# Minibinder variants against lysozyme

The target is lysozyme, with the sequence: MKLSQRGKETLGVTDAVDISPYITTETAQNQFDALTSLATDIGIDAFRKSTLLKKHNLRCFSCVVAHFIVWGEKTGDKAKRNAEKEVYWYGY

The starting minibinder is: MSEEALKIYEKALKRQNAEGSFKAIEIIELEDGLYAAMSVATDPEDGTIFHAVNIFNKDGTQVGVEAVNLKGMSEEEIMKILKEMVKKVYKELQ

Predicted starting complex, target first:
Amino acid sequence: MKLSQRGKETLGVTDAVDISPYITTETAQNQFDALTSLATDIGIDAFRKSTLLKKHNLRCFSCVVAHFIVWGEKTGDKAKRNAEKEVYWYGY
Amino acid sequence: MSEEALKIYEKALKRQNAEGSFKAIEIIELEDGLYAAMSVATDPEDGTIFHAVNIFNKDGTQVGVEAVNLKGMSEEEIMKILKEMVKKVYKELQ
């Protein structure tokens, strides 16, 4: 699974990291795009260890929504984390 | 909060593999057979405390979710903000 062109344009992602080795559950394209955007911003090592990824792999998608907001507080990029959360939960 | 609403919320958490992830502070009944839970959670990675609003139906299906970090706020201020978040999320579902 790869970052979609729509995900690149909607979330402004460049030089996307490859998160596919760390996804262990069925993932919708909009979810994958949002996760890739976050991982590209915080770095793959932080993403691999995140509670956000753990909850996604457990299929707690509402948990993941909350953890996008938590990351926004940590990094200060609240607007982008909110955009990712909207794509993740509601899709395009 | 009623025992029925709490039971439905616990079902919703179980269906999301989220048992133990959120602690309900208050659950209110909305229109159209919907409920809103205002809750607190802790990120085990770093101990960050955050709050969430989940809107769910009588079947335990979550239809709306929002979260916020409310550092340094009183419980009274937190509940006021969470109630406003419920209104916002509910409007987005309309």

All structures and outcomes here are computed by a predictive model, and none has been confirmed by experiment.

## Helix 1, the loops and strand 3

The first candidate, Gln16→Val/Ala18→Ile, is far less likely to bind than the starting design, by the model. In the start, Gln16 on the binder's first helix hydrogen-bonds to the backbone of target Phe61, while loop residue Ala18 grazes target Cys60 and Cys63. Valine cannot make that bond and isoleucine may crowd the cysteines, but the variant has no reliable pose and the effects cannot be separated.

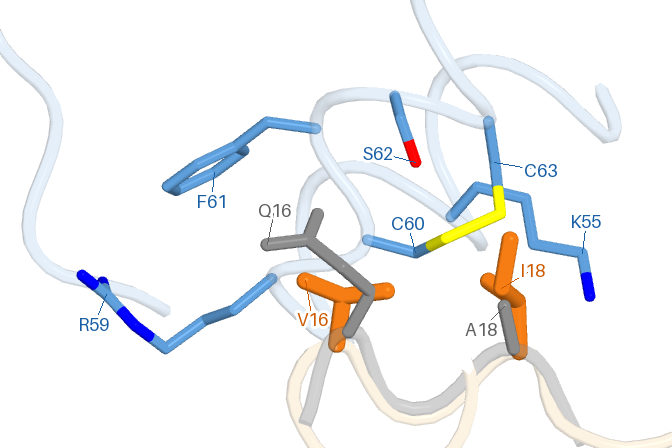
Gln16→Val/Ala18→Ile laid onto the earlier pose, with old side chains in gray, new ones in orange and target residues, including Cys60, Phe61 and Cys63, in blue. In every panel, a dashed line is a polar contact in that particular model; the discussion ignores those that don't recur across predictions.

Ala18→Leu alone gives a predicted loss against the start, which remains the running best. The model cannot place this variant with confidence. Since even alanine reaches target Cys60 and Cys63, there is probably little room for a larger side chain.

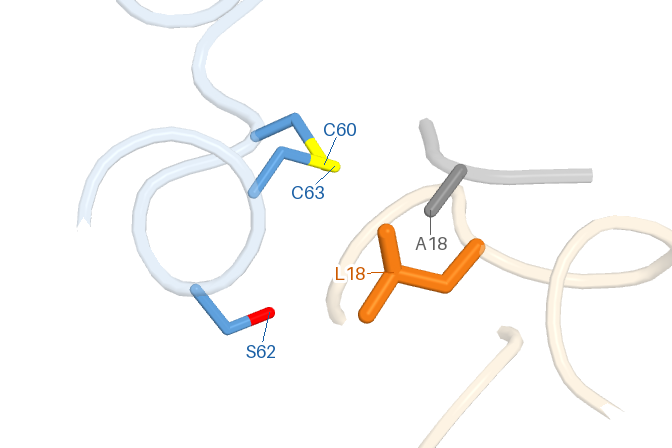
Ala18→Leu beside target Cys60, Ser62 and Cys63.

Phe50→Ile, on binder strand 3, leaves predicted affinity about the same and is not kept. Phenylalanine rests against target Ala66 and Val70; isoleucine retains both and adds target Ile69, while binder Asn69 gains a hydrogen bond to target Glu73. This nonpolar patch does not appear to require an aromatic ring.

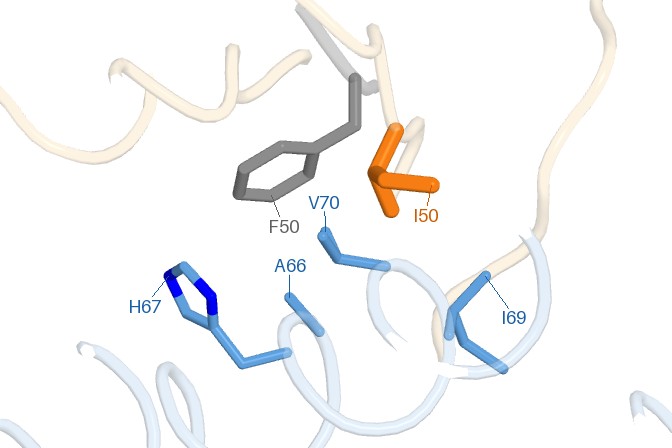
Phe50→Ile with target Ala66, His67, Ile69 and Val70.

With Asp46→Gln, in a binder loop, predicted affinity is lower. The aspartate only brushes target Lys74, and the glutamine's contacts are uncertain. Losing a negative charge near a lysine may matter, though so faint a contact does not fully explain the result.

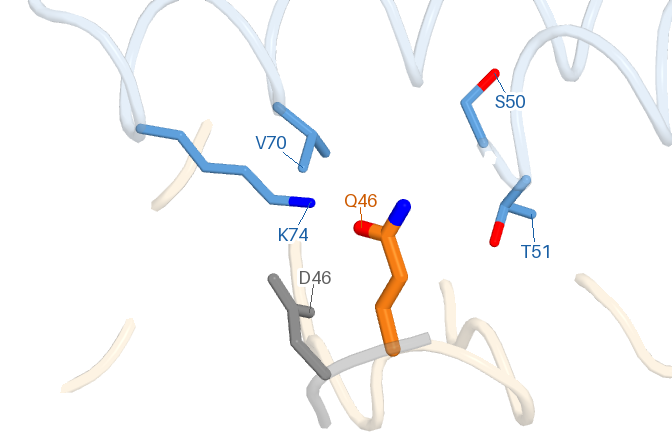
Asp46→Gln laid onto the earlier pose, near target Thr51, Val70 and Lys74.

Asn17→Gln, in the loop after helix 1, is a predicted loss. The asparagine hydrogen-bonds to the backbone of target Leu58. Glutamine carries the same amide one carbon farther out, which may spoil the geometry, although there is no dependable pose to show it.

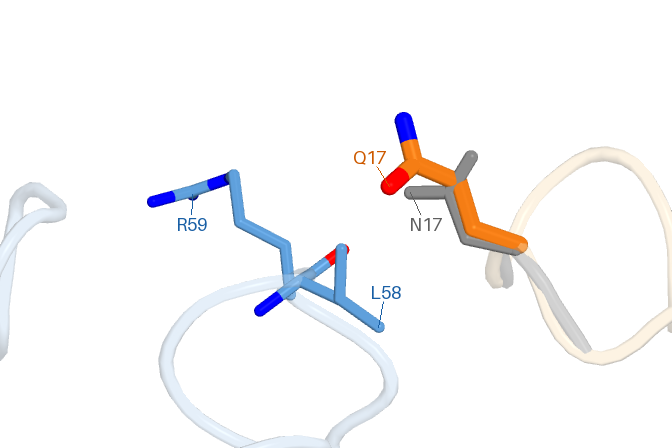
Asn17→Gln laid onto the earlier pose, beside target Leu58 and Arg59.

The candidate Ala18→Ile/Glu45→Gly has much lower predicted affinity, so the start is still the running best. Binder Glu45 originally skims target Thr51, and the variant's placement is unresolved. Every candidate that enlarges binder position 18 fares worse, consistent with crowding at target Cys60 and Cys63, but glycine could also contribute by loosening its loop.

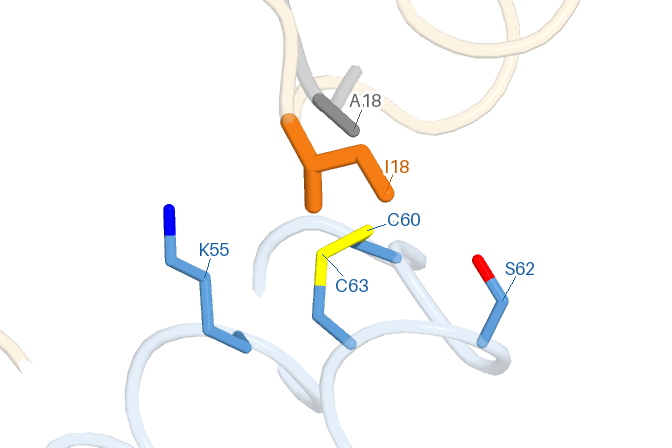
Ala18→Ile laid onto the earlier pose, with target Lys55, Cys60, Ser62 and Cys63.

## Around target Ser62, Ala66 and Trp89

Phe50→Leu/Gln62→Val brings a large predicted gain and becomes the running best. Binder Leu50 lies against target Ala66 and Ile69, where phenylalanine met Ala66 and Val70. In the loop before strand 4, binder Val62 keeps the glutamine's contact with target Trp89, and a nonpolar side chain may suit that ring better. Elsewhere, binder Phe22 now meets target Ser62, and binder Asp43 forms a salt bridge with target Lys55. Neither mutation is tested alone, so the credit belongs to the pair.

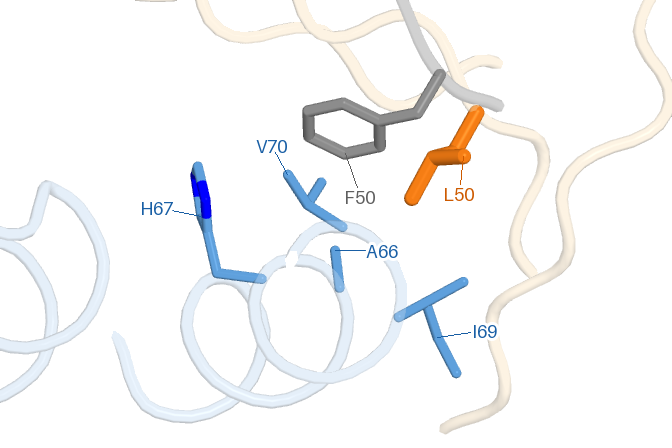
Phe50→Leu among target Ala66, His67, Ile69 and Val70.

Added to this design, Val65→Phe/Asn69→Lys causes a large predicted loss. In the running best, binder Val65 on strand 4 nestles among target Ser62, Val65 and Trp89, with a backbone hydrogen bond to target Tyr90. Binder Asn69, in a loop, touches target Glu73. Lysine would seem compatible with that acid, whereas phenylalanine may overfill the valine's site, but with paired mutations and no trustworthy pose the cause stays open.

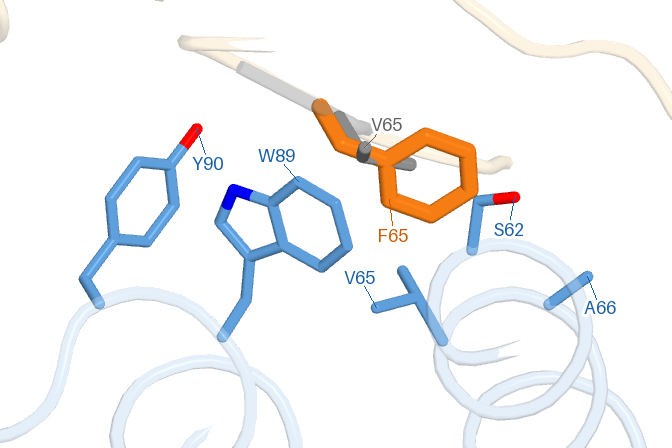
Val65→Phe laid onto the earlier pose, among target Ser62, Val65, Trp89 and Tyr90.

Val65→Gly makes the binder far less likely to bind, by the model, which finds no convincing arrangement for the complex. Glycine removes the side chain that fills the space between target Ser62, Val65 and Trp89. It is also a poor strand former, so it may unsettle the backbone bond to target Tyr90.

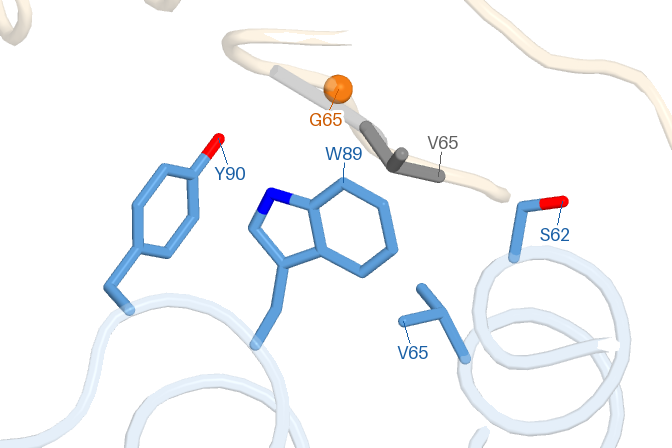
Val65→Gly laid onto the earlier pose, with target Ser62, Val65, Trp89 and Tyr90.

Predicted affinity is far lower with Gln16→Tyr. In the running best, binder Gln16 hydrogen-bonds to both the backbone and the side chain of target Ser62. Tyrosine leans on target Trp89 instead, and binder Val65 loses its contact with target Ser62. The aromatic contact apparently cannot replace those polar bonds, a reading that also fits the earlier candidate containing Val16.

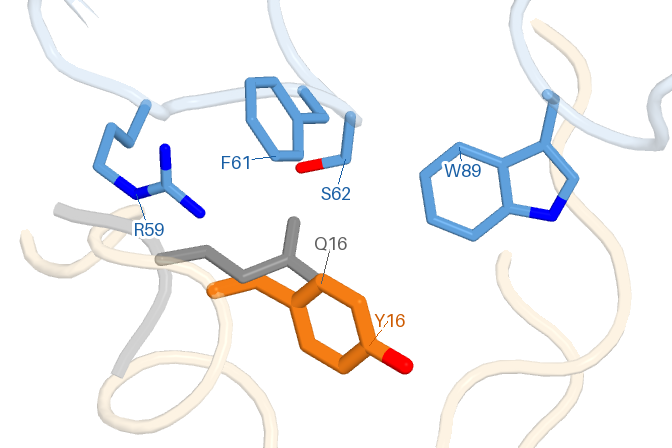
Gln16→Tyr with target Arg59, Phe61, Ser62 and Trp89.

## The charged patch at target Lys85 and Glu86

Glu66→Asp, on binder strand 4, yields a predicted gain and is carried forward in the running best. Both acids form a salt bridge with target Lys85 and sit near the like charge of target Glu86, so the contacts do not explain the difference. One possibility is that the shorter side chain gives up less freedom in making the bridge.

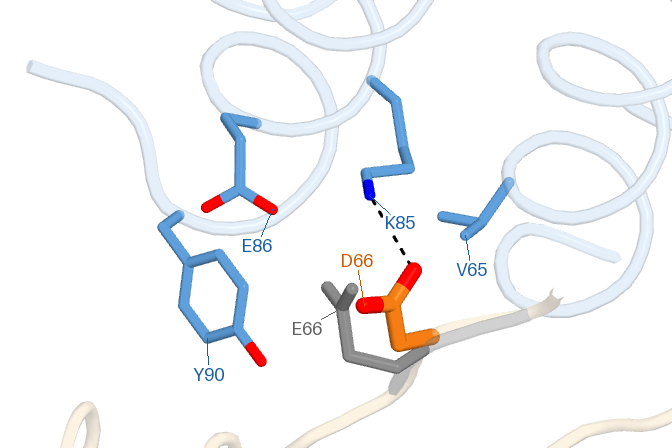
Glu66→Asp near target Val65, Lys85, Glu86 and Tyr90.

At the same position, Asp66→Leu lowers predicted affinity sharply. The variant cannot be positioned reliably, but leucine has no charge with which to pair with target Lys85. That attraction seems to be worth more than any relief from repulsion by target Glu86, and binder Asp66 stays.

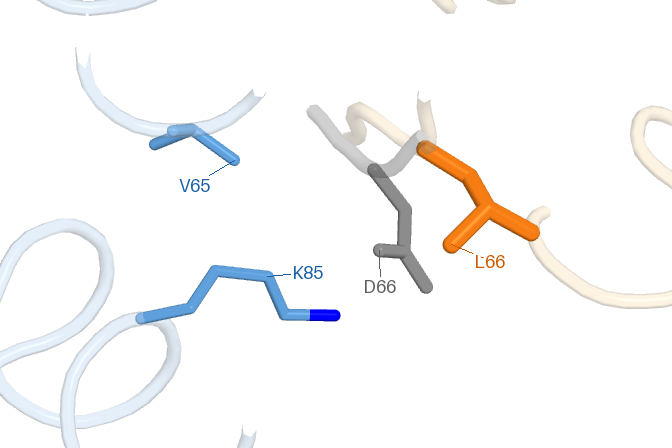
Asp66→Leu beside target Val65 and Lys85.

## Across the binder's sheet and its loops

With Ala41→Tyr on strand 2, the binder is more likely to bind, by the model, and this candidate becomes the running best. Alanine has no consistent contact with the target. Tyrosine reaches target Cys63, Ala66 and His67 and hydrogen-bonds to the histidine. Its ring probably fills vacant space against the target helix while its hydroxyl supplies a polar partner.

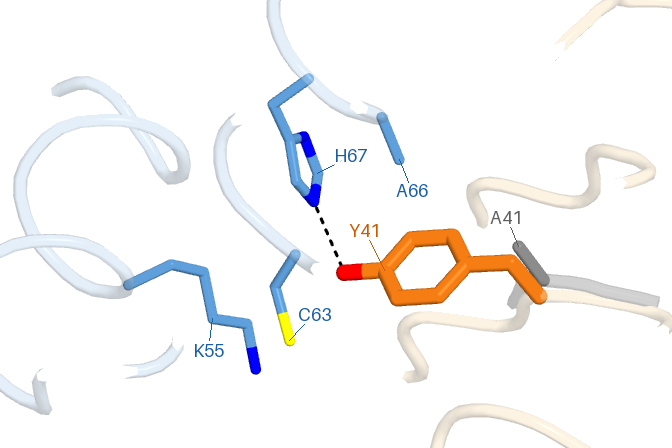
Ala41→Tyr with target Lys55, Cys63, Ala66 and His67.

Glu45→Asp makes no appreciable difference to predicted affinity and is not retained. In the running best, this binder loop residue forms a salt bridge with target Lys54. Aspartate keeps the bridge, lies against that lysine and also pairs with target Lys55. Either acid appears to serve, and extra contacts need not mean a better design.

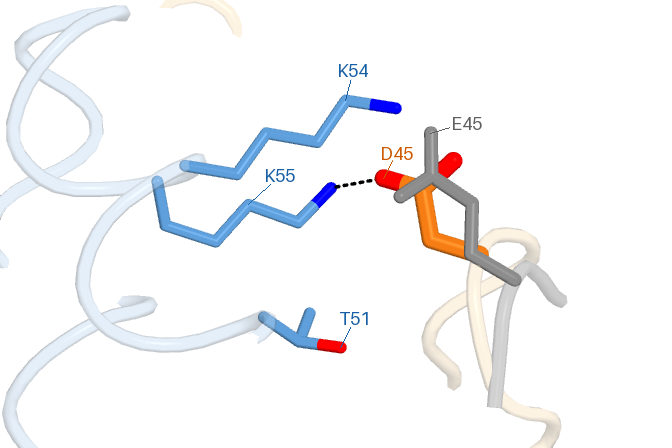
Glu45→Asp near target Thr51, Lys54 and Lys55.

Asp43→Gly/Leu50→Trp comes out as a predicted loss. Binder Asp43, on strand 2, has a salt bridge to target Lys55 and a hydrogen bond to target His67; glycine leaves only glancing contacts. Tryptophan shifts from the leucine's site on target Ala66 and Ile69 to target Ile69, Val70 and Glu73.

The changes spread. Binder Pro44 and Glu45 gain contacts with target His67 and Thr51, respectively, while binder Asp46, Thr48 and Val65 lose their respective links to target Thr51, Val70 and Tyr90. The missing acid, the bulky ring or both could be responsible.

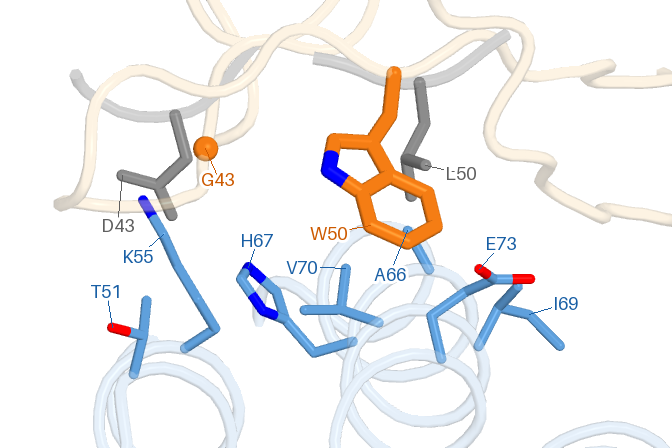
Asp43→Gly/Leu50→Trp with target Lys55, Ala66, His67, Ile69, Val70 and Glu73.

Val63→Leu, on binder strand 4, is about as likely to bind as the running best, by the model, and is not adopted. Both residues hydrogen-bond to target Trp89 through their own backbone, which plausibly makes the exchange of side chains unimportant.

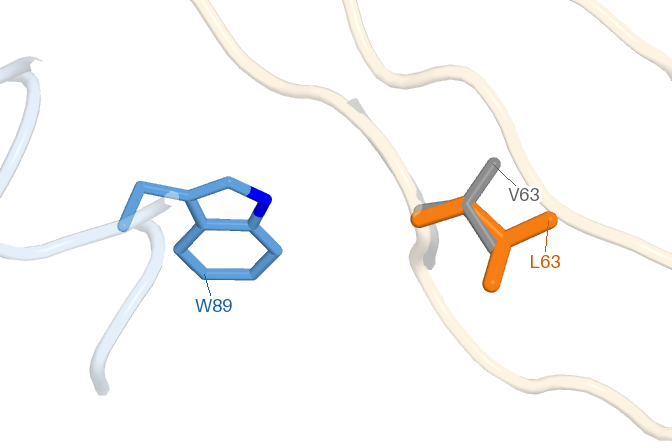
Val63→Leu beside target Trp89.

## The whole interface

The best design overall carries Ala41→Tyr/Phe50→Leu/Gln62→Val/Glu66→Asp. Its predicted affinity is far higher than the start's, and its interface is modelled with confidence.

Its sequence is: MSEEALKIYEKALKRQNAEGSFKAIEIIELEDGLYAAMSVYTDPEDGTILHAVNIFNKDGTVVGVDAVNLKGMSEEEIMKILKEMVKKVYKELQ

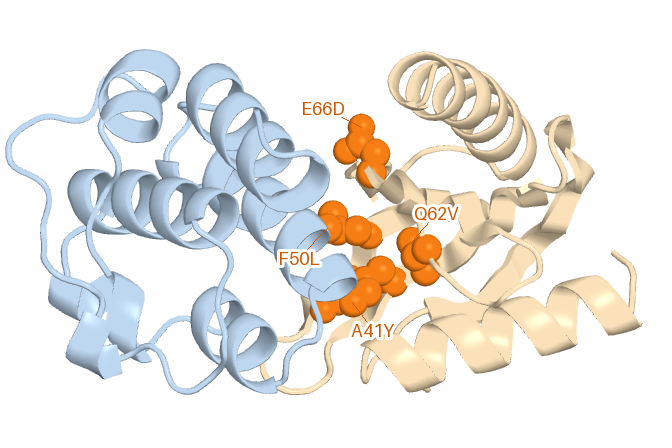
The final complex, with the target in pale blue, the binder in pale orange and the side chains that differ from the start as orange spheres.

The predictions favor a binder sheet with closely fitted, mostly nonpolar side chains at its center. Binder Val65 sits among target Ser62, Val65 and Trp89, and binder Tyr41 offers a ring and a hydrogen bond to target His67. Binder Leu50 and Val62 are favored as a pair, the former facing target Ala66 and Ile69 and the latter target Trp89. Strand 4 adds backbone hydrogen bonds to target Trp89 and Tyr90.

Around that center, the model prefers amides at binder Gln16 and Asn17, which bond to the target backbone at Leu58, Phe61 and Ser62. Acids face the target's lysines: binder position 66 pairs with target Lys85, preferably as aspartate, and binder position 45 pairs with target Lys54 as either acid. Binder Asp46, which bonds to target Thr51 in the final design, looks worth keeping, as does binder Asp43 opposite target Lys55, although the latter is never changed alone.

The predictions argue against enlarging binder Ala18, lengthening Asn17, replacing Gln16 with a nonpolar or aromatic residue, reducing Val65 to glycine or removing the charge at position 46 or 66. Tryptophan at binder position 50 and phenylalanine at 65 also call for caution, though the evidence against them comes only from paired mutations.